The target is a DUF2642 domain-containing protein from Bacillaceae.

Target sequence: MTYSFLEEETIYNAMETNSSVSFYVFDHLALGETIITGKTIFIDYNNKHFRLVKDTTEEILYLPFSMISKITK

Starting antibody Fv, with each chain numbered sequentially: VH: QVQLQQPGAELVKPGASVKLSCKASGYTFTNLFMHWVKQRPGRGLEWIGRIYLLKGTAKYNEKFKSKATLTVDKPSSTAYMQLSSLTSEDSAVYYCARDGEGPFIGPAYWGQGTTVTVSS VL: QAVVTQESALTTSPGETVTLTCRSSTGAITYYSYANWVQEKPDHLFTGLIGGTSTRAPGVPARFSGSLIGNKAALTITGAQTEDEAIYFCALNSKGTVVFGGGTKLTVL

Backbone model:
């Protein structure tokens, strides 16, 4: 799965507006896709990751951009 | 420099409640999480729960749901854990530990611990 | 319900490389699971070393590194020093909950 500059911009804009978005995440270890909905609280451009708080559980995740196949609002 | 200040000791009677404090300095309460951890000799560490400092919402280890209540006071940058219906099993050292930032998921900065002694 | 298992004790010597491991009873580590390593020295001095599986806390010496090896988390101390004698706790952070291992007593002779 790949990401684009537009995906990074979408993550940034959602973070600035404190908006929840749904991430379609492909986990190469589990060999499956999941949907994770939450708010981005930090973008690590140097490591190409972002820190996310899930809406339902408030679980903290630190995910690579490369796992993101699709973002929906 | 992140620093977490906890009282050194609390002596309490069985059946009572105690409210433990964890005062933070070197950062503002925001999108950060505070963990609480119990340590008894020979029993290692037990995670009690964590509180989202921005929203005051808490998640608990099931073992501690009826024992512990986590709260936060943003103006004083202080997190609290109340332990209820104390028994000798609650005698332990209790730590607060602030979650890390960015890629550091999990407890990063630890308080010195509060020793709670429950005695008749 | 998960049980996190660590070696109970390991012995090393100054200058040697030693690896501590951390395994969950509930299965493989995913991108949604994170390991933490915490050092306990006398007298209840806890220092967070590694979080997010591989990230050192600020000020932690570079000889400490965290990684995944198979389905285990690992703490590697490259060039152990006598001050590294301590108890090392692993914690696995998954689904918003944290489970600590029993700790590994590291002796440096």
């Amino acid at each position: 799965m790949t990401y684009s500059f537009l995906e990074e911009e979408t993550i940034y804009n959602a973070m600035e507006t404190n908006s929840s978005v749904s991430f379609y995440v492909f986990d190469h270890l589990a060999l499956g896709e999941t949907i994770i909905t939450g708010k981005t609280i930090f973008i690590d451009y140097n490591n190409k990751h972002f820190r996310l708080v899930k809406d339902t559980t408030e679980e903290i995740l630190y995910l690579p951009f490369s796992m993101i196949s699709k973002i929906t609002k | 420099q992140v620093q977490l200040q906890q009282p050194g000791a609390e002596l309490v009677k069985p059946g009572a409640s105690v409210k433990l404090s964890c005062k933070a300095s070197g950062y503002t309460f925001t999108n950060l999480f505070m963990h609480w951890v119990k340590q008894r000799p020979g029993r290692g560490l037990e995670w009690i729960g964590r509180i989202y400092l921005l929203k005051g919402t808490a998640k608990y280890n099931e073992k501690f749901k009826s024992k512990a209540t986590l709260t936060v006071d943003k103006p004083s940058s202080t997190a609290y854990m109340q332990l209820s219906s104390l028994t000798s099993e609650d005698s332990a050292v209790y730590y607060c530990a602030r979650d890390g930032e960015g890629p550091f998921i999990g407890p990063a900065y630890w308080g010195q611990g509060t020793t709670v002694t429950v005695s008749s | 319900q998960a049980v996190v298992t660590q070696e109970s004790a390991l012995t090393t010597s100054p200058g040697e490389t030693v690896t501590l491991t951390c395994r969950s009873s509930t299965g493989a580590i995913t991108y949604y699971s994170y390991a933490n390593w915490v050092q306990e020295k006398p007298d209840h001095l806890f220092t967070g070393l590694i979080g997010g599986t591989s990230t050192r806390a600020p000020g932690v010496p570079a000889r400490f590194s965290g990684s995944l090896i198979g389905n285990k988390a690992a703490l590697t101390i490259t060039g152990a020093q006598t001050e590294d004698e301590a108890i090392y706790f692993c914690a696995l952070n998954s689904k918003g909950t944290v489970v600590f291992g029993g700790g590994t007593k590291l002796t440096v002779l």

Every structure and outcome here comes from computer prediction, and none has been measured in an experiment.

## Design 1: VH 52 and VL 96

Q: What does VH Y52L/VL G96W do to the starting antibody?

A: Predicted binding is reduced. VH Tyr52, in CDR-H2, rests against target Glu58, while VL Gly96, in CDR-L3, only grazes target Glu59. The mutations remove an aromatic ring from one site and add a bulky one to the other. The new complex cannot be placed reliably, and neither mutation can be blamed alone.

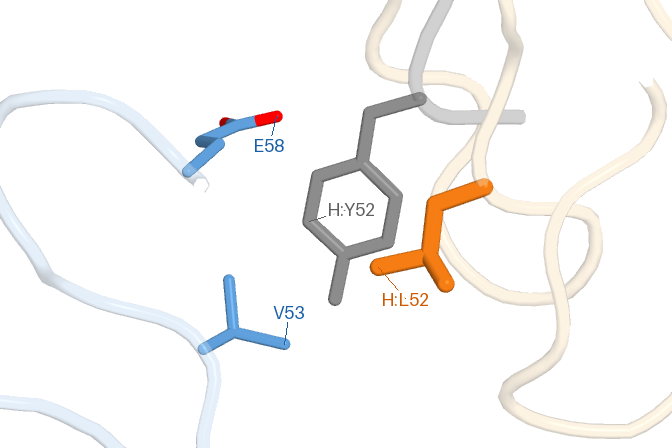
VH Y52L beside target Val53 and Glu58, with the old side chain gray, the new one orange and target residues blue. Dashes in these pictures mark polar contacts in a single prediction; the text counts only contacts that most of the models share.

## Design 2: VH 55 and VL 32

Q: How does the starting antibody respond to VH K55R/VL Y32F?

A: It is predicted to bind better, and this becomes the best design so far. In CDR-H2, VH Lys55 had a salt bridge to target Glu58, whereas Arg55 just brushes target Asn18. In CDR-L1, VL Tyr32 lay against target Val25, Ile36, Leu61 and Leu63 and hydrogen-bonded to Thr34. Phe32 gives up that bond but stays against both leucines.

A ring without a hydroxyl may suit this greasy patch. Still, the contacts, which are mostly losses, do not explain the gain or show which mutation earns it.

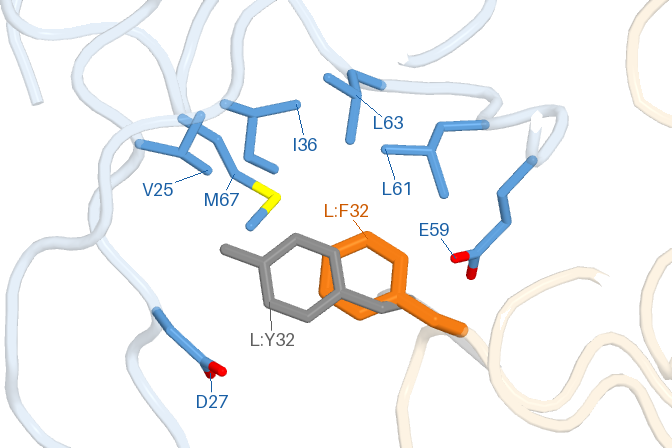
VL Y32F with target residues including Val25, Ile36, Leu61 and Leu63.

## Design 3: VH 102

Q: What happens when VH G102Q is added in CDR-H3?

A: The result is expected to be a much weaker binder. VH Gly102 hydrogen-bonds to target Arg51 through its backbone, and with glutamine there is no dependable binding arrangement. Glycine takes little room and permits unusual backbone angles, either of which may matter for this approach to Arg51.

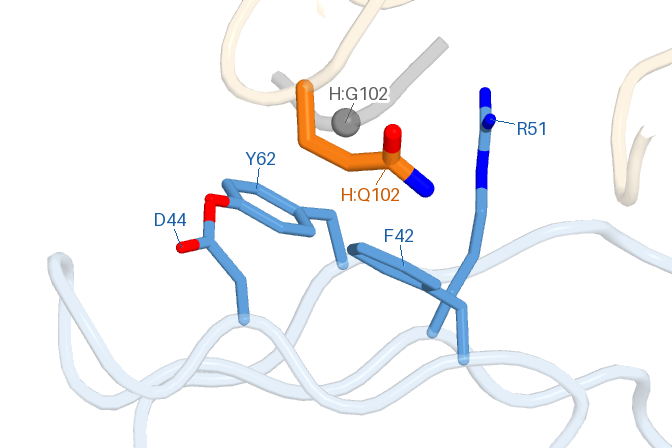
VH G102Q with target Phe42, Asp44, Arg51 and Tyr62.

## Design 4: VH 102

Q: What about a smaller side chain, with VH G102A?

A: Predicted binding is reduced. VH Ala102 trades the backbone bond to target Arg51 for one to Asn47, and leans on target His49. The antibody shifts, with VH Phe33 leaving target Val53 and meeting Tyr62, and VH Arg50 losing its hold on target Glu58. Even a methyl group seems enough to disturb the fit.

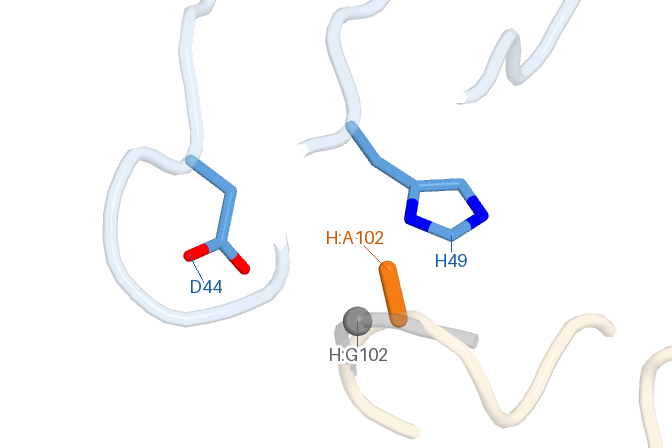
VH G102A near target Asp44 and His49, with the old binder overlaid on the new pose.

## Design 5: VH 105

Q: How does VH I105L, a swap between isomers, fare?

A: This design is predicted to bind worse. VH Ile105, in CDR-H3, nestles against target Ile60 and Tyr62. The leucine version yields no trustworthy structure of the complex, so its contacts are unknown. Leucine is similarly greasy but branches farther from the backbone, which suggests that shape matters here.

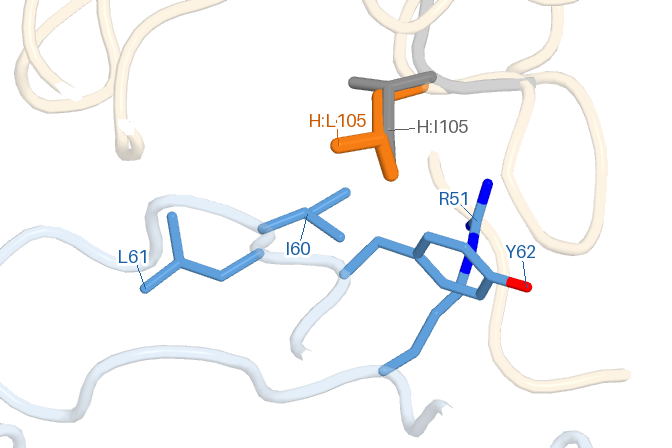
VH I105L with target Arg51, Ile60, Leu61 and Tyr62.

## Design 6: VH 33

Q: What is the effect of VH F33H in CDR-H1?

A: Predicted binding is greatly improved, making this the best design so far. VH Phe33 made nonpolar contact with target Val53 and Ile60. His33 stays against Ile60 and adds a hydrogen bond to the backbone of target Glu58. Histidine probably suits this spot because it offers both a flat ring and a polar nitrogen.

The neighbors adjust too. VH Tyr52 now covers target Val53 and Glu58, and VH Arg50 moves its hydrogen bond from the backbone of target Glu58 to that of Thr57. The gain comes despite the loss of a salt bridge between VH Asp99 and target Arg51.

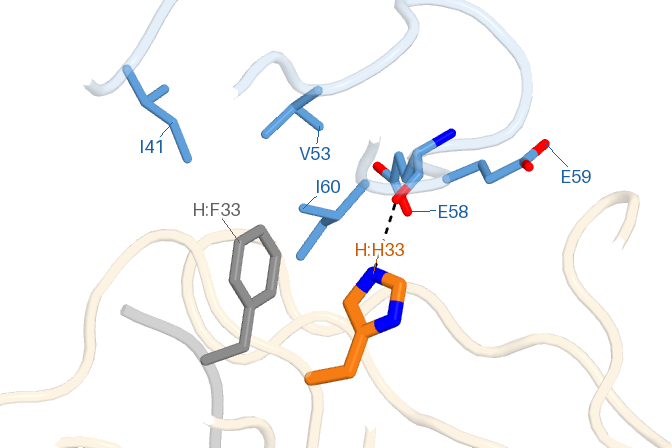
VH F33H with target residues including Val53, Glu58 and Ile60.

## Design 7: VL 35 and VL 95

Q: With VH His33 carried forward, what does VL A35V/K95G do?

A: Predicted binding is essentially unchanged, so the pair is not kept. VL position 35, in CDR-L1, has no lasting contact with the target as either alanine or valine. In CDR-L3, VL Lys95 only grazes target Glu59, while Gly95 bonds to it through the backbone, an interaction that needs no side chain.

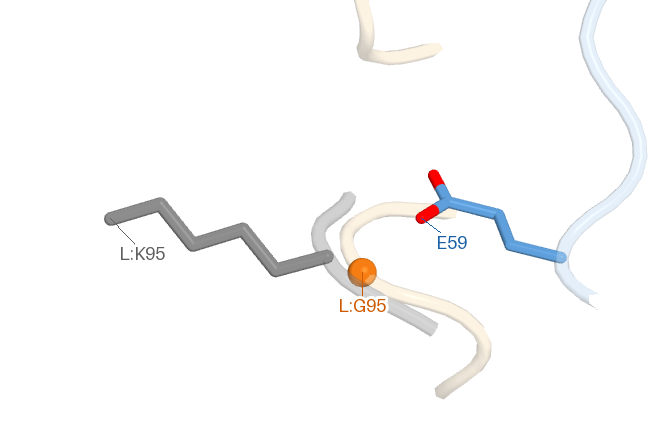
VL K95G next to target Glu59.

## Design 8: VH 104 and VL 95

Q: How does VH F104Y/VL K95G compare with the best design so far?

A: It is expected to bind about equally well. VH Tyr104, in CDR-H3, keeps the backbone hydrogen bond that Phe104 made to target Arg51. VL Gly95 again bonds to target Glu59, and VL Tyr31 picks up contact with target Leu29. These additions bring no clear benefit, and the mutations are set aside.

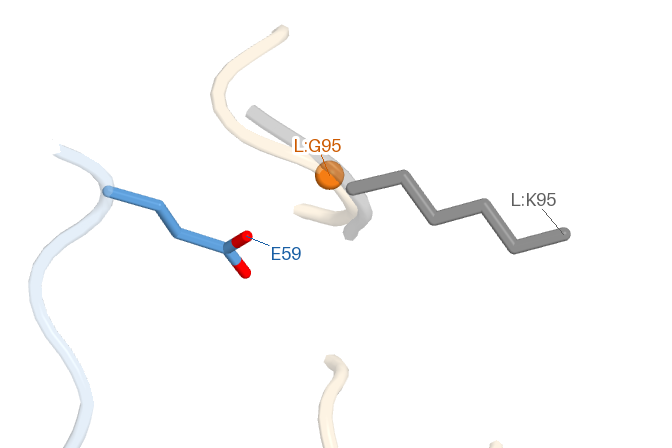
VL K95G and target Glu59.

## Design 9: VH 33 and VH 50

Q: What follows from placing two amides in the binding site, with VH H33N/R50Q?

A: The pair is expected to reduce affinity sharply. VH His33 touched target Ile60 and bonded to the Glu58 backbone. VH Arg50, in CDR-H2, bonded to the target's Thr57 backbone and formed a salt bridge with Glu58. Neither replacement keeps a steady contact, and VL Phe32 also slips from target Asp27 and Thr34.

Asparagine lacks the ring, and glutamine lacks arginine's charge and reach. Both losses may count, but this design cannot separate them.

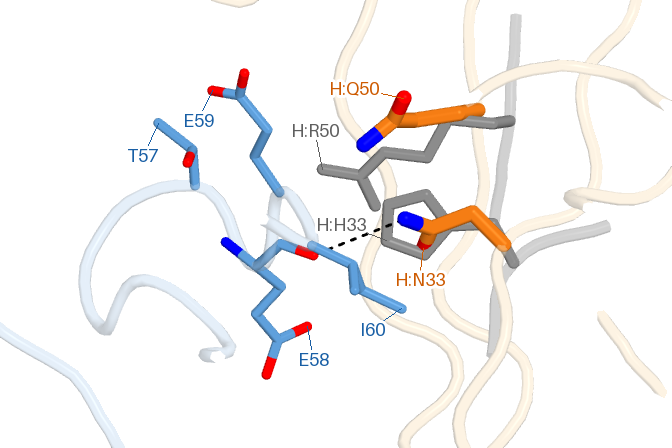
VH H33N/R50Q with target Thr57, Glu58, Glu59 and Ile60.

## Design 10: VH 104 and VL 93

Q: What comes of VH F104Y/VL N93L?

A: No real change in affinity is predicted, and the pair is left behind. VH position 104 bonds to target Arg51 through its backbone with either ring. VL position 93, in CDR-L3, makes no consistent target contact as asparagine or leucine, so the extra hydrophobic surface appears to go unused.

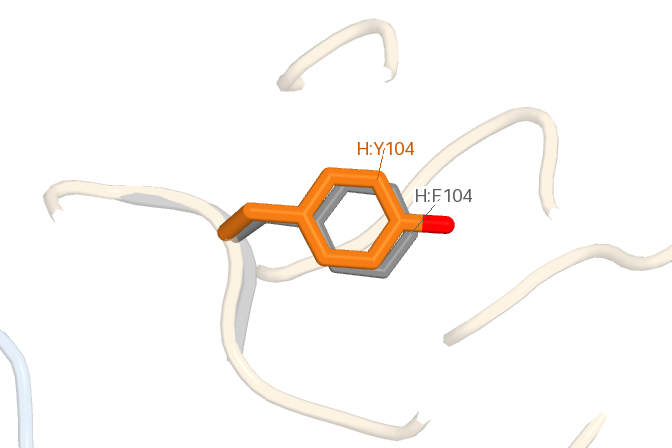
VH F104Y, with no target residue close enough to be drawn.

## Design 11: VL 95

Q: What does VL K95G do by itself?

A: Predicted binding stays about the same. This time glycine, like lysine, only skims target Glu59, so the backbone bond seen in the paired designs is not a dependable feature. The lysine's positive charge seems to add little despite the nearby glutamate.

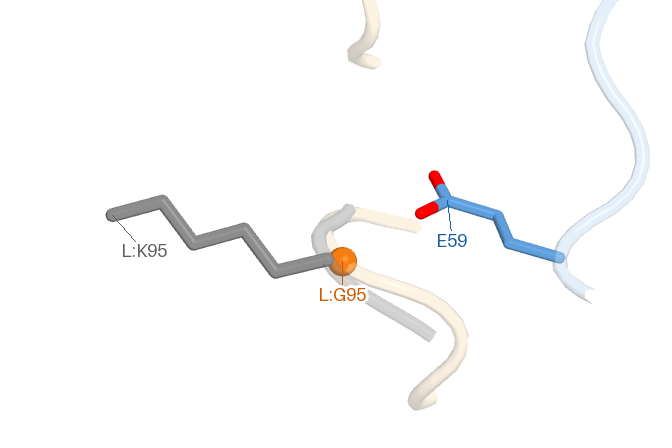
VL K95G alongside target Glu59.

## Design 12: VH 104

Q: And VH F104Y by itself?

A: It is expected to be neither a stronger nor a weaker binder. The backbone bond from VH position 104 to target Arg51 fades to a light touch, while VL Tyr31 gains contact with target Leu29. The added hydroxyl finds no target partner in any of the Tyr104 designs, which may explain why it makes so little difference.

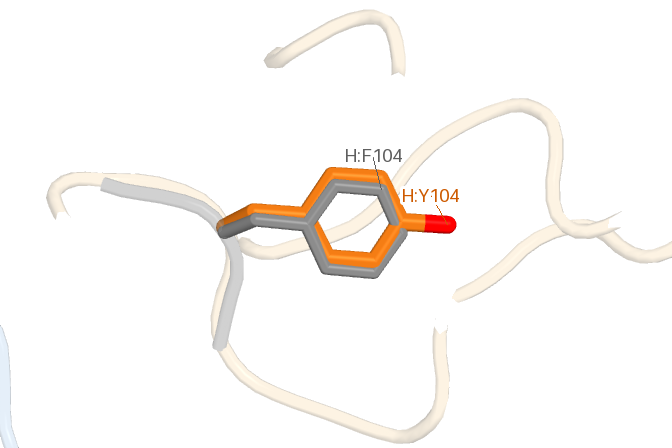
VH F104Y, without any target residue in drawing range.

## Design 13: VH 102

Q: How does a hydrophobic side chain fare in CDR-H3, with VH G102L?

A: It is predicted to bind far worse. VH Leu102 presses against target Phe42, Arg51 and Tyr62, but glycine's backbone bond to Arg51 is gone. VH Gly100 also loses its bond to Arg51, and VH Ile105 comes away from target Ile60 and Leu61. As the glutamine and alanine results also suggest, a side chain here seems to cost the loop more than it offers.

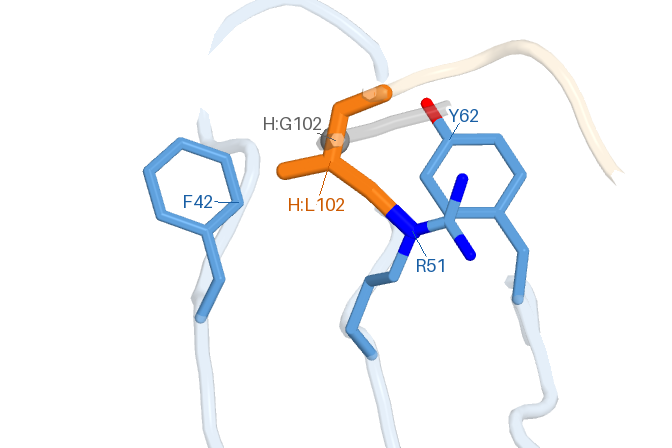
VH G102L with target Phe42, Arg51 and Tyr62.

## Design 14: VH 103

Q: What does VH P103G do at the next position in the loop?

A: Predicted binding is about level with the best design so far, and proline stays. VH Pro103 sits against target Tyr62, whereas Gly103 makes only glancing contact with Arg51 and Tyr62. Neither the ring's packing nor its stiffness appears essential.

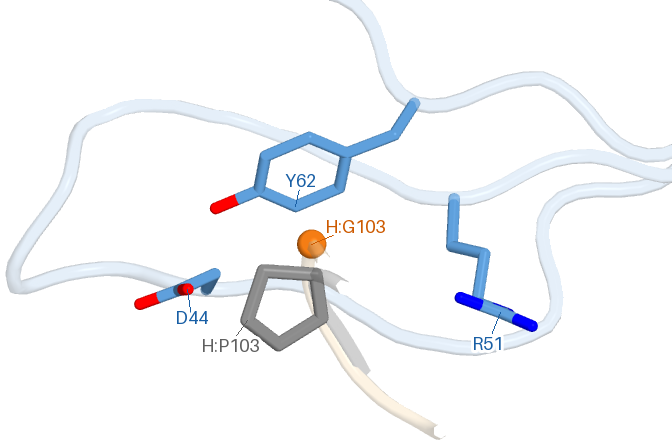
VH P103G with target Asp44, Arg51 and Tyr62.

## Design 15: VH 52

Q: What is the result of VH Y52I in CDR-H2?

A: A much weaker binder is expected. VH Tyr52 spans target Val53 and Glu58, but Ile52 reaches only Glu58. Farther away, VH Ile105 loses target Leu61 and VL Phe32 loses target Asp27. The long, flat ring probably helps seat the antibody, a reading consistent with the earlier design containing Leu52.

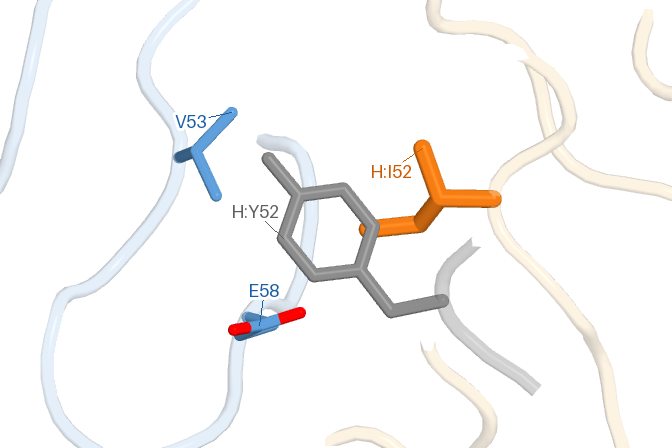
VH Y52I with target Val53 and Glu58.

## What this target wants

The best design overall is Design 6, which carries VH F33H/K55R and VL Y32F. It is predicted to bind far better than the starting antibody, though its modelled interface is only moderately certain.

Final sequences: VH: QVQLQQPGAELVKPGASVKLSCKASGYTFTNLHMHWVKQRPGRGLEWIGRIYLLRGTAKYNEKFKSKATLTVDKPSSTAYMQLSSLTSEDSAVYYCARDGEGPFIGPAYWGQGTTVTVSS VL: QAVVTQESALTTSPGETVTLTCRSSTGAITYFSYANWVQEKPDHLFTGLIGGTSTRAPGVPARFSGSLIGNKAALTITGAQTEDEAIYFCALNSKGTVVFGGGTKLTVL

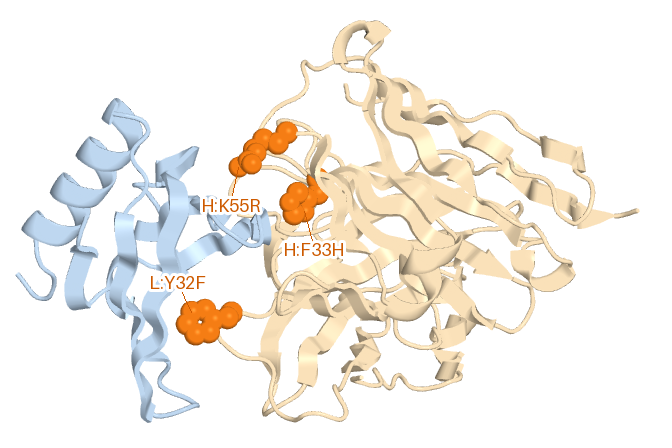
The whole final complex, with the target pale blue, the binder pale orange and the side chains that differ from the start as orange spheres.

Around target Thr57 and Glu58, the predictions favor hydrogen bonding and positive charge. Histidine at VH 33, the clearest single gain, bonds to the target backbone while touching Ile60. In the final model, VH Arg50 and Arg55 both form salt bridges with Glu58, VH Thr57 hydrogen-bonds to it, and VH Tyr52 lies across it and Val53.

Target Arg51 is held by the backbone of VH Gly100, Gly102 and Phe104, and the predictions strongly favor glycine at 102. Beside it, target Ile60, Leu61 and Tyr62 suit the shape of VH Ile105. VL Tyr31, Phe32 and Tyr34 cover the adjoining, largely hydrophobic surface, with Phe32 against target Val25, Ile36 and Leu63.

The predictions argue against adding a side chain at VH 102, using leucine at VH 105, replacing the ring at VH 52 with an aliphatic group, or changing VH 33 and 50 together to amides. The mutations tried at VH 103 and 104 and VL 35, 93 and 95 are tolerated but offer no predicted gain.